Mutating a minibinder against a DUF2147 domain-containing protein

The target is a DUF2147 domain-containing protein from Sphingomonadales, or possibly one domain of it.

Target sequence: MRKRFVLAAMGALMLPGAAQSQSFFSCKGNDGRFWGLHRVDGSSIQLWNPGKGWSQNLCAERECQITAEQIEMRWNTRSEGQYAYTDTRHHFSVNRRSGTGSLSYISDQWGYDGRPYTPNGWDPHSEGTTPGTCEKYADPEGGPPKF

Starting binder sequence: VDKKEKLKEELKDRLNFQFAKYEDINGDYVVTFKEVKEIVRKVLGNLSEEEKERVVDRVLKLFEDISDDDDYVVFDDEIADEIAEVIVKVLFKR

Here is the predicted structure of the unmutated complex.
């Protein structure tokens, strides 16, 4: 009785050389605001927090696009107060070739009745886009020990 | 609900809205004293320039006590509460 054994073709995907590849970049808005020191490692983006180290991967909770040419993040936040809440939509974008970046927000404030919150004729809508630049940066953990 | 407490909570809601644009990529609200001044003045709306300046001066003094080495502060619920309290105190002292 002959049995046929089919050996699965080993499509050896190579070791992820990109998994050892990190790049660090620091961004600043043209308005002078610091947009953070970033670490990009394949499909992850992390922010440097002095005193705490690298954040968790931001792409775990944000919509990210990471290519050789472009880095983008989109996320939403909500701030709840007693009489109103604010929803803000964020978009961060960087061209990795030029170092050109932008940071955008769209905010809307709502009453808990679901209507725009307009006491005294206040405008419950705000939006803006700030252009900026990003540049290559050194690993902040490469400095000398403090102790 | 006390009129002062209602005003304070409304001011906190307006402050949170106005500071939303300064949320950084890390989700923190690191703001300059200049930015705080601009936001506080906007929240104060139709008050006189004298009243606005009194409030702004007291708020900036609060931040000088917190951060002596630079002109940045982290905006959070505690800071919003303190700014709103300053505004209420100015408004209810005549």
């Amino acid at each position: 009785m002959r049995k046929r054994f089919v050996l699965a073709a080993m499509g050896a995907l190579m070791l992820p050389g990109a998994a050892q590849s990190q790049s660090f970049f620091s961004c600043k808005g043209n308005d002078g605001r610091f947009w953070g020191l970033h670490r990009v490692d394949g499909s992850s983006i992390q922010l440097w927090n002095p005193g705490k180290g690298w954040s968790q991967n931001l792409c775990a909770e944000r919509e990210c696009q990471i290519t050789a040419e472009q880095i983008e993040m989109r996320w939403n936040t909500r701030s709840e107060g007693q009489y109103a809440y604010t929803d803000t939509r964020h978009h961060f974008s960087v061209n990795r070739r030029s170092g050109t970046g932008s940071l955008s927000y769209i905010s809307d404030q709502w009453g808990y009745d679901g209507r725009p919150y307009t006491p005294n004729g206040w405008d419950p809508h705000s939006e803006g886009t700030t252009p900026g630049t990003c540049e290559k940066y050194a690993d902040p953990e490469g400095g000398p020990p403090k102790f | 609900v006390d009129k002062k407490e209602k005003l304070k909570e409304e001011l906190k809601d307006r402050l949170n809205f106005q500071f939303a644009k300064y949320e950084d990529i890390n989700g923190d609200y690191v703001v300059t004293f200049k930015e705080v001044k601009e936001i506080v003045r906007k929240v104060l709306g139709n008050l006189s320039e004298e009243e606005k300046e009194r409030v702004v001066d007291r708020v900036l003094k609060l931040f000088e006590d917190i951060s002596d080495d630079d002109d940045y502060v982290v905006f959070d619920d505690e800071i919003a509460d303190e700014i709103a309290e300053v505004i209420v105190k100015v408004l209810f002292k005549r």

Every structure described here, and every gain, loss or lack of effect, is a computational estimate rather than a measurement.

Q: What happens when the starting binder takes Asn16 to Ile in helix 1, together with the loop mutations Tyr22 to Lys and Ile25 to Phe?

A: The combination is predicted to be strongly deleterious, so the starting design remains the running best. Originally, Asn16 grazes target Ser79 and Tyr22 grazes target Arg33. Ile25 lies against target Trp35, Leu47 and Phe92, and its backbone hydrogen-bonds to target Arg62. The mutant cannot be placed reliably on the target, so its contacts are unknown, and no single mutation can be blamed.

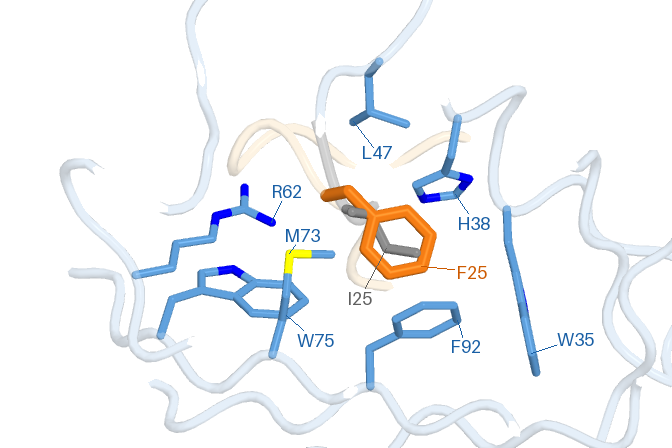
Ile25 to Phe is shown with target Trp35, Leu47, Arg62 and Phe92, with the old side chain in gray, the new one in orange and target residues in blue. Each close-up shows one of several predicted models, with close polar atoms joined by dashes; only those that persist from model to model count as bonds in the text.

Q: How does the binder fare with Val31 to Ile, in strand 1?

A: This mutation is predicted to impair binding and is dropped. Val31 only brushes target Arg33, and the slightly longer Ile makes no lasting contact with the target. Losing so light a touch does little to explain the result.

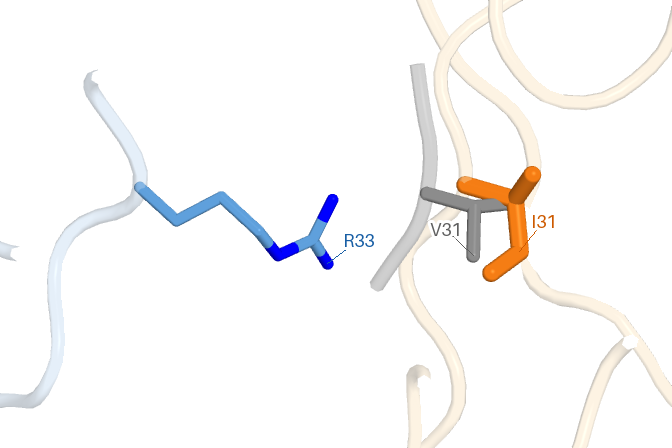
Val31 to Ile is shown beside target Arg33.

Q: What is the effect of Phe17 to Val in helix 1, paired with Lys21 to Ile in the following loop?

A: Binding is predicted to be severely impaired, and neither mutation is kept. Phe17 rests on a broad target patch formed by Thr86, Ser107, Asp108, Gln109, Pro124, His125 and Ser126, while Lys21 lies against target Tyr105. No dependable binding arrangement emerges for the mutant. A small, branched Val probably cannot cover the surface that an aromatic ring does, though the change at 21 may also contribute.

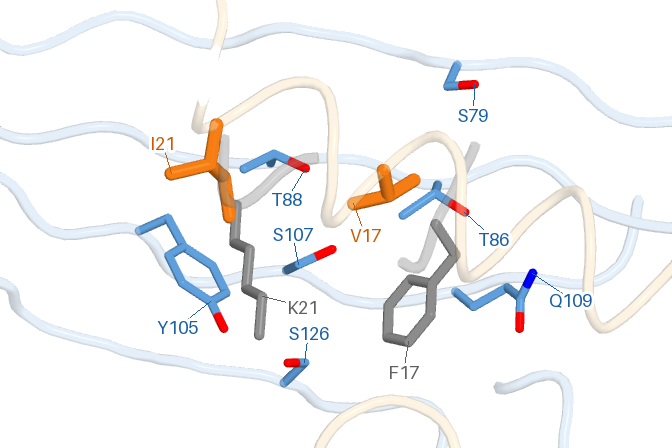
Phe17 to Val and Lys21 to Ile are shown with target Thr86, Tyr105, Ser107, Gln109 and Ser126.

Q: What follows from Glu35 to Pro, in helix 2?

A: The change is predicted to be deleterious and is discarded. Glu35 forms a salt bridge with target Arg33, whereas Pro has no stable target contact. Binder Lys21 gains a backbone hydrogen bond to Arg33, but binder Val30 loses its own, and binder Glu10 leaves target Tyr83. The missing charge pair is a likely cause, and proline may also strain the helix.

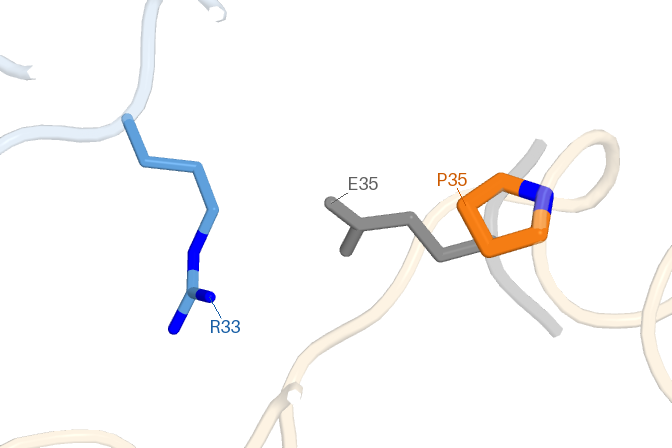
Glu35 to Pro is shown beside target Arg33.

Q: How does Val30 to Asp, in strand 1, affect the design?

A: It is predicted to be beneficial, and this design becomes the running best. Asp30 keeps the backbone hydrogen bond that Val made to target Arg33. Elsewhere, binder Arg14 gains a hydrogen bond to the backbone of target Asp123. A polar side chain may suit the surroundings of Arg33 better than Val does, but no new salt bridge appears, and the local contacts leave the gain unexplained.

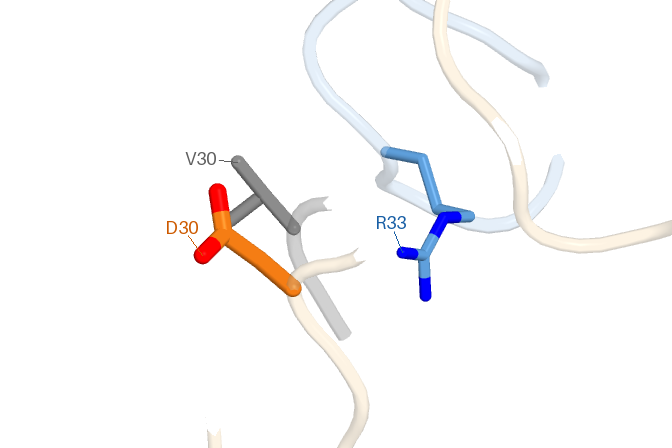
Val30 to Asp is shown beside target Arg33.

Q: What comes of combining Arg14 to Leu in helix 1 with the loop mutation Ile25 to Leu?

A: The pair is predicted to improve binding, and both join Asp30 in the running best. Leu14 still lies against target Trp122, although it gives up the hydrogen bonds that Arg made to target Gln109 and the Asp123 backbone. Position 25 keeps its backbone bond to target Arg62 and its contact with target Trp75 and Phe92, while trading Leu47 and Met73 for Leu103. Binder Asp13 also settles against target Ala84. Leucine plausibly suits both nonpolar surfaces, but this step cannot divide the credit.

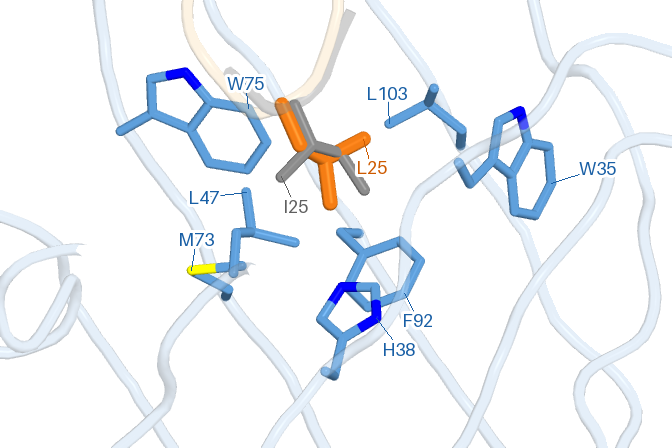
Ile25 to Leu is shown with target Leu47, Met73, Trp75, Phe92 and Leu103.

Q: What does Asn16 to Leu do in helix 1?

A: Its effect is predicted to be neutral, and Asn stays. Asn16 skims target Ser79, and Leu extends that light touch to target Glu80 and Gly81. This polar edge probably offers a hydrophobic side chain little to bury itself against.

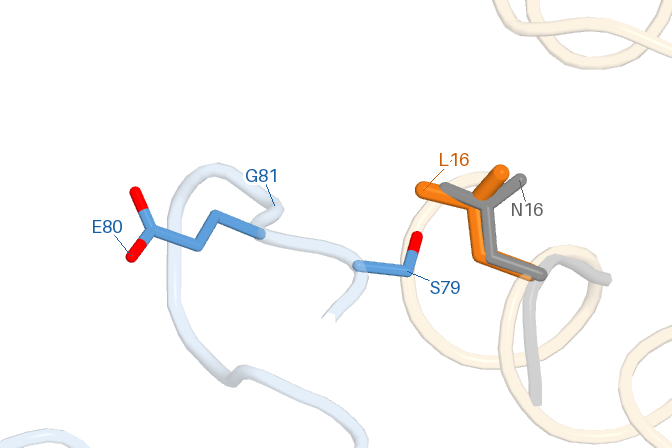
Asn16 to Leu is shown with target Ser79, Glu80 and Gly81.

Q: How does the running best respond to Glu35 to Gly, in helix 2?

A: The prediction is impaired binding, so Glu is retained. Gly loses the salt bridge to target Arg33 and makes no lasting contact in its place. Binder Asp30 also loses its backbone hydrogen bond to Arg33, while binder Tyr22 gains one. Gly and Pro both remove the charge pair, which suggests that it matters, although both are also poor helix formers.

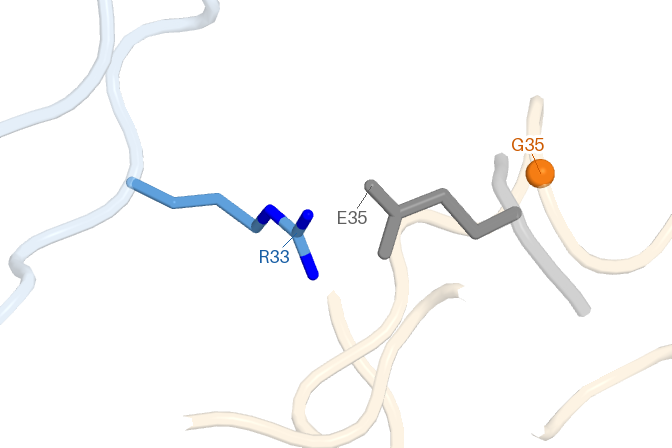
Glu35 to Gly is shown beside target Arg33.

Q: What happens when Asn16 to Leu is accompanied by Asp68 to Ser, in a loop?

A: Together they are predicted to be neutral, and neither is adopted. Leu16 again brushes target Ser79, Glu80 and Gly81, and position 68 has no regular target contact as either Asp or Ser. Binder Asp13 picks up packing against target Tyr83. Since Leu16 alone is also neutral, Ser68 appears to matter little.

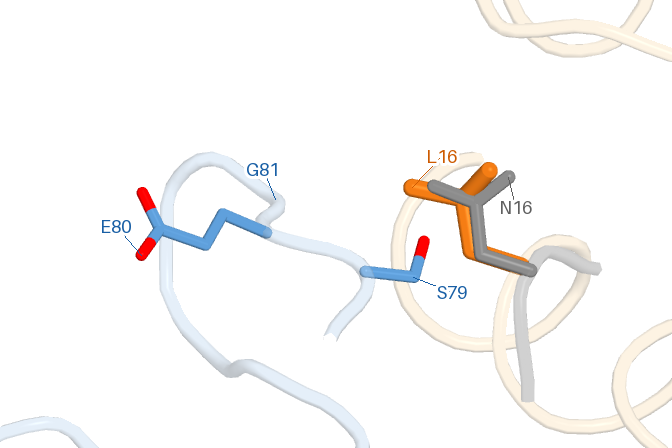
Asn16 to Leu is shown with the target segment Ser79, Glu80 and Gly81.

Q: What is the result of Leu14 to Phe with Phe17 to Met, both in helix 1?

A: This pairing is predicted to be deleterious, leaving the running best unchanged. Phe14 lies on target Trp122 as Leu did. Met17 keeps target Thr86, Gln109 and Pro124 but lets go of Ser107, Asp108, Trp122, His125 and Ser126. Along the helix, binder Glu10 gains contact with target Tyr117 and Pro119, while binder Glu9 leaves target Gln82 and binder Asp13 loses its hold on target Gly81 and the Gln82 backbone. Flexible Met seems a poor substitute for the flat ring, though the bulkier Phe14 could share responsibility.

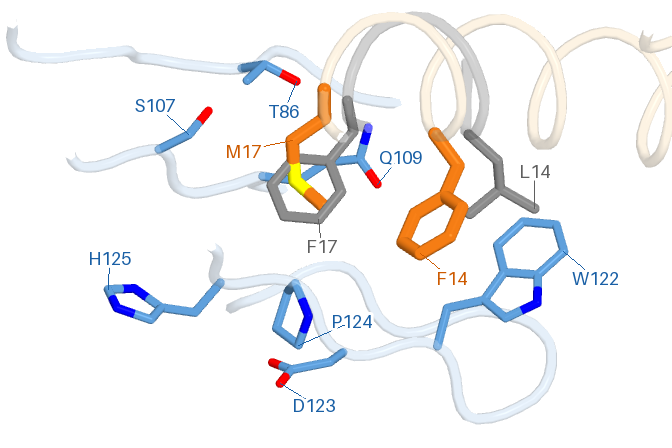
Leu14 to Phe and Phe17 to Met are shown with target Thr86, Gln109, Trp122, Pro124 and His125.

Q: How does the loop mutation Asn26 to Leu turn out?

A: It is predicted to leave binding about the same and is not carried forward. Asn26 hydrogen-bonds to target Asn49, whereas Leu rests against target Leu47. A polar contact is apparently exchanged for a nonpolar one of similar worth.

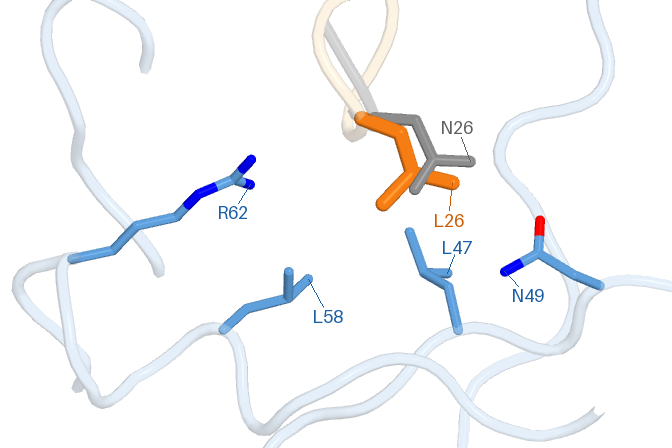
Asn26 to Leu is shown with target Leu47, Asn49, Leu58 and Arg62.

Q: What do Asp30 to His in strand 1 and Lys42 to Val in helix 2 do together?

A: Their joint effect is predicted to be neutral, so the running best stands. His30 preserves the backbone hydrogen bond to target Arg33, and Val42 touches target Trp122 as Lys did. A backbone bond needs no particular side chain, and this result suggests that a negative charge at 30 is not essential.

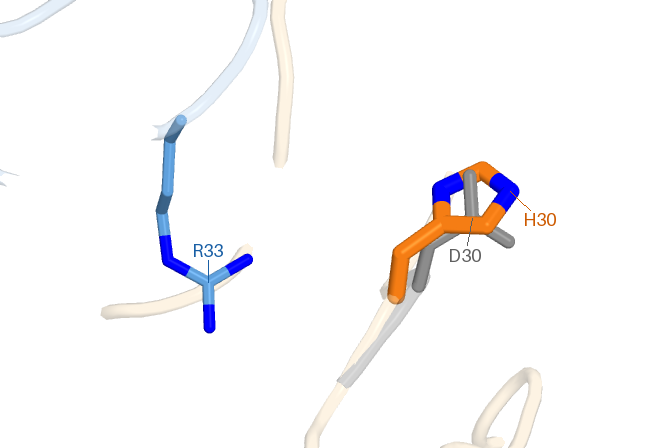
Asp30 to His is shown beside target Arg33.

Q: What is the outcome of Asn16 to Ala in helix 1, plus Leu25 to Phe in the loop?

A: No appreciable change in binding is predicted, and the mutations are set aside. Ala16 grazes target Ser79 as Asn did. Phe25 retains the backbone bond to target Arg62 and the packing on target Trp75, Phe92 and Leu103, and also reaches Trp35, Leu47 and Met73. Binder Tyr22 comes to lie against target Arg33. The hydrophobic pocket seems to have room for a ring without rewarding it, so Phe25 alone is unlikely to explain the first step.

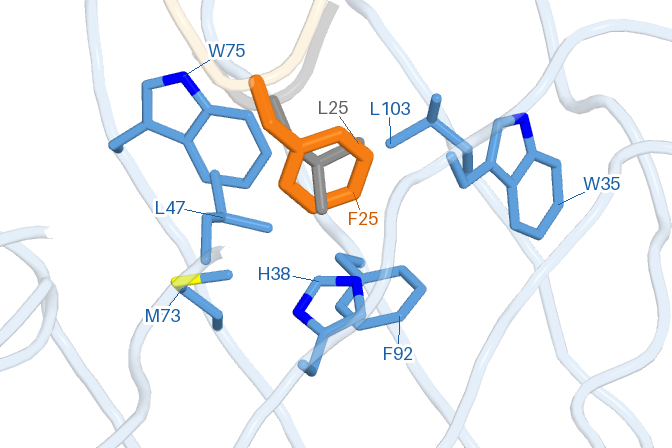
Leu25 to Phe is shown with target Trp35, Leu47, Met73, Trp75, Phe92 and Leu103.

Q: What happens with Asn16 to Gln and Phe17 to Ile in helix 1, along with Lys21 to Trp in the loop?

A: The trio is predicted to be highly deleterious and is rejected. The mutant has no trustworthy placement, so there is nothing to compare with the old contacts of Asn16 at target Ser79, Phe17 across its broad patch and Lys21 at target Tyr105. As in the third step, a branched aliphatic residue replaces the ring while Lys21 also changes, so their effects remain entangled.

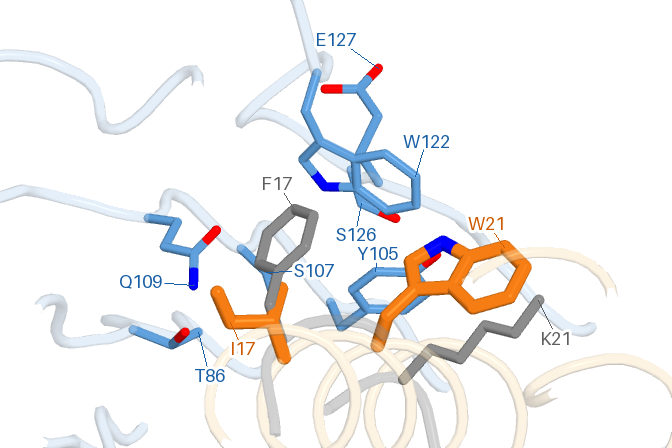
Phe17 to Ile and Lys21 to Trp are laid onto the earlier design's pose, with target Thr86, Tyr105, Ser107, Gln109 and Trp122.

Q: How does the design fare with Asp24 to Asn in a loop, Tyr72 to Arg in strand 2 and Ala80 to Lys in helix 4?

A: This set is predicted to improve binding, and all three enter the running best. None of the old residues has a persistent target contact, and neither does Asn24. Lys80 just reaches target Ser79, and Arg72 sits near target Arg33, a pairing of like charges that would normally be unfavorable.

Elsewhere, binder Asp13, Asn16 and Tyr22 gain packing on target Tyr83, Ser79 and Arg33, respectively. Binder Lys6 leaves target Tyr83, Phe17 leaves target Thr86, and Asn26 loses its bond to target Asn49. Each mutation makes the acidic binder less negative, which might help, but the contacts give no clear explanation and single out no mutation.

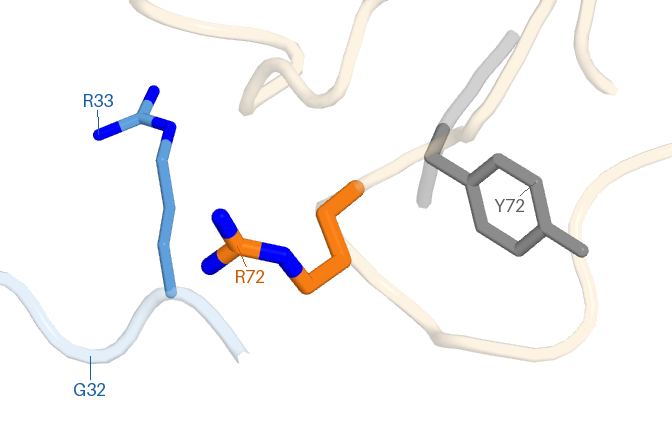
Tyr72 to Arg is shown with target Gly32 and Arg33.

Q: What results from Asn16 to Ala in helix 1, Glu23 to Leu in the loop and Asp77 to Lys in helix 4?

A: These mutations are predicted to impair binding, and none is kept. Glu23 hydrogen-bonds to target Thr77 and lies against both Thr77 and His90, whereas Leu keeps only His90. Ala16 merely skims target Ser79 and Thr86, where Asn packed on Ser79. Binder position 77 has no consistent target contact before or after. Binder Lys6, Leu14 and Phe17 gain contact with target Tyr83, Pro119 and Thr86, respectively, but this evidently does not compensate. The lost Glu23 hydrogen bond is a plausible cause, although it is not tested alone.

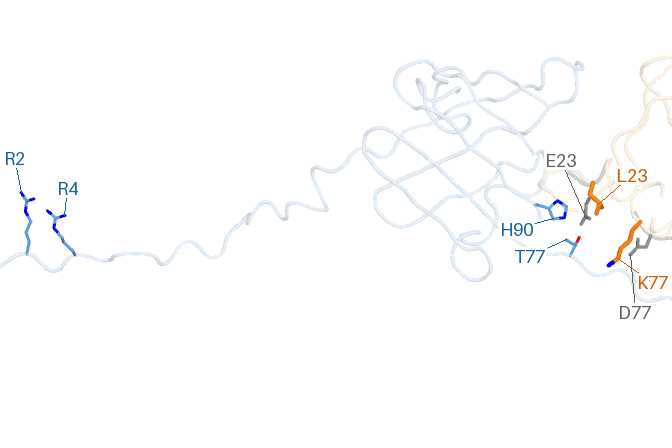
Glu23 to Leu and Asp77 to Lys are shown with target Arg2, Arg4, Thr77 and His90.

Q: What is the effect of Phe17 to Thr in helix 1, with Glu23 to Tyr and Leu25 to Val in the loop?

A: A large impairment of binding is predicted, and the running best is unchanged. Thr17 hydrogen-bonds to target Thr86 and packs on Thr86 and Ser107, abandoning the rest of the Phe patch. Tyr23 loses target Thr77 and His90 and only brushes Leu103. Val25 loses both the hydrophobic pocket and the backbone bond to target Arg62.

The binder shifts on the target. Its Asp13 loses hydrogen bonds to the target Tyr83 and Ala84 backbones, while its Lys6, Leu7 and Glu10 pick up target Tyr83, Trp122 and Tyr117, respectively. Disturbing several anchors at once probably accounts for the shift.

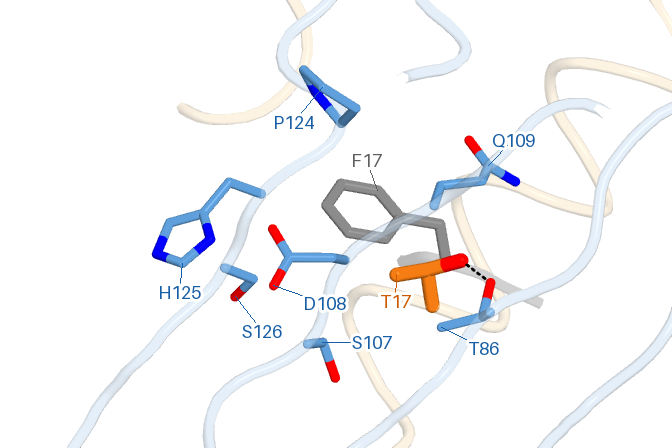
Phe17 to Thr is shown with target Thr86, Ser107, Gln109, Pro124 and His125.

The best design overall comes from the fifteenth step and carries Arg14 to Leu, Asp24 to Asn, Ile25 to Leu, Val30 to Asp, Tyr72 to Arg and Ala80 to Lys. It is predicted to bind far better than the starting design, and its interface is modelled with confidence.

Final binder sequence: VDKKEKLKEELKDLLNFQFAKYENLNGDYDVTFKEVKEIVRKVLGNLSEEEKERVVDRVLKLFEDISDDDDRVVFDDEIKDEIAEVIVKVLFKR

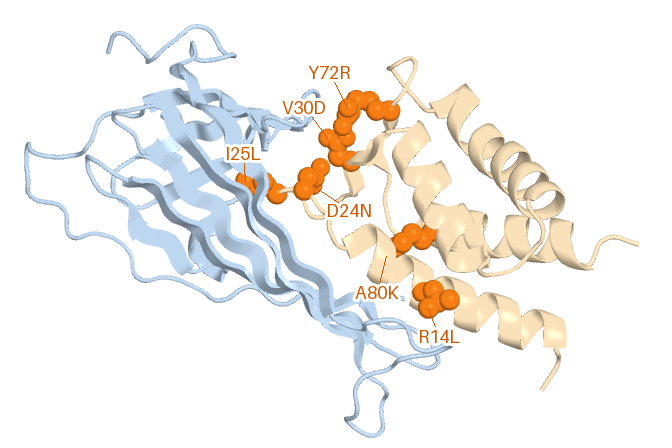
The whole final complex is shown with the target in pale blue, the binder in pale orange and the side chains that differ from the start as orange spheres.

Against this target, the predictions favor an aromatic ring at binder position 17, spread over target Ser107 to Gln109 and Pro124 to Ser126. Every variant lacking Phe17 fares worse, though each carries other mutations too. Binder position 25 suits a sizeable hydrophobic residue, Leu or Phe, against target Trp75, Phe92 and Leu103, with its backbone bonded to target Arg62. Leu at binder position 14 is compatible with target Trp122.

The favored polar anchors are binder Glu35, paired with target Arg33, and binder Glu23, bonded to target Thr77. Binder Asp13, never mutated here, holds the backbone of the target loop from Gln82 to Ala84. Binder position 30 bonds to target Arg33 through its backbone and accommodates Asp or His, while positions 16, 26, 42 and 68 tolerate some change without gain. Asn24, Arg72 and Lys80 are supported only as a group. The predictions argue against Pro or Gly at binder position 35 and Ile at 31, and, less directly, against smaller or nonaromatic residues at 17, Val at 25 and the loss of Glu23.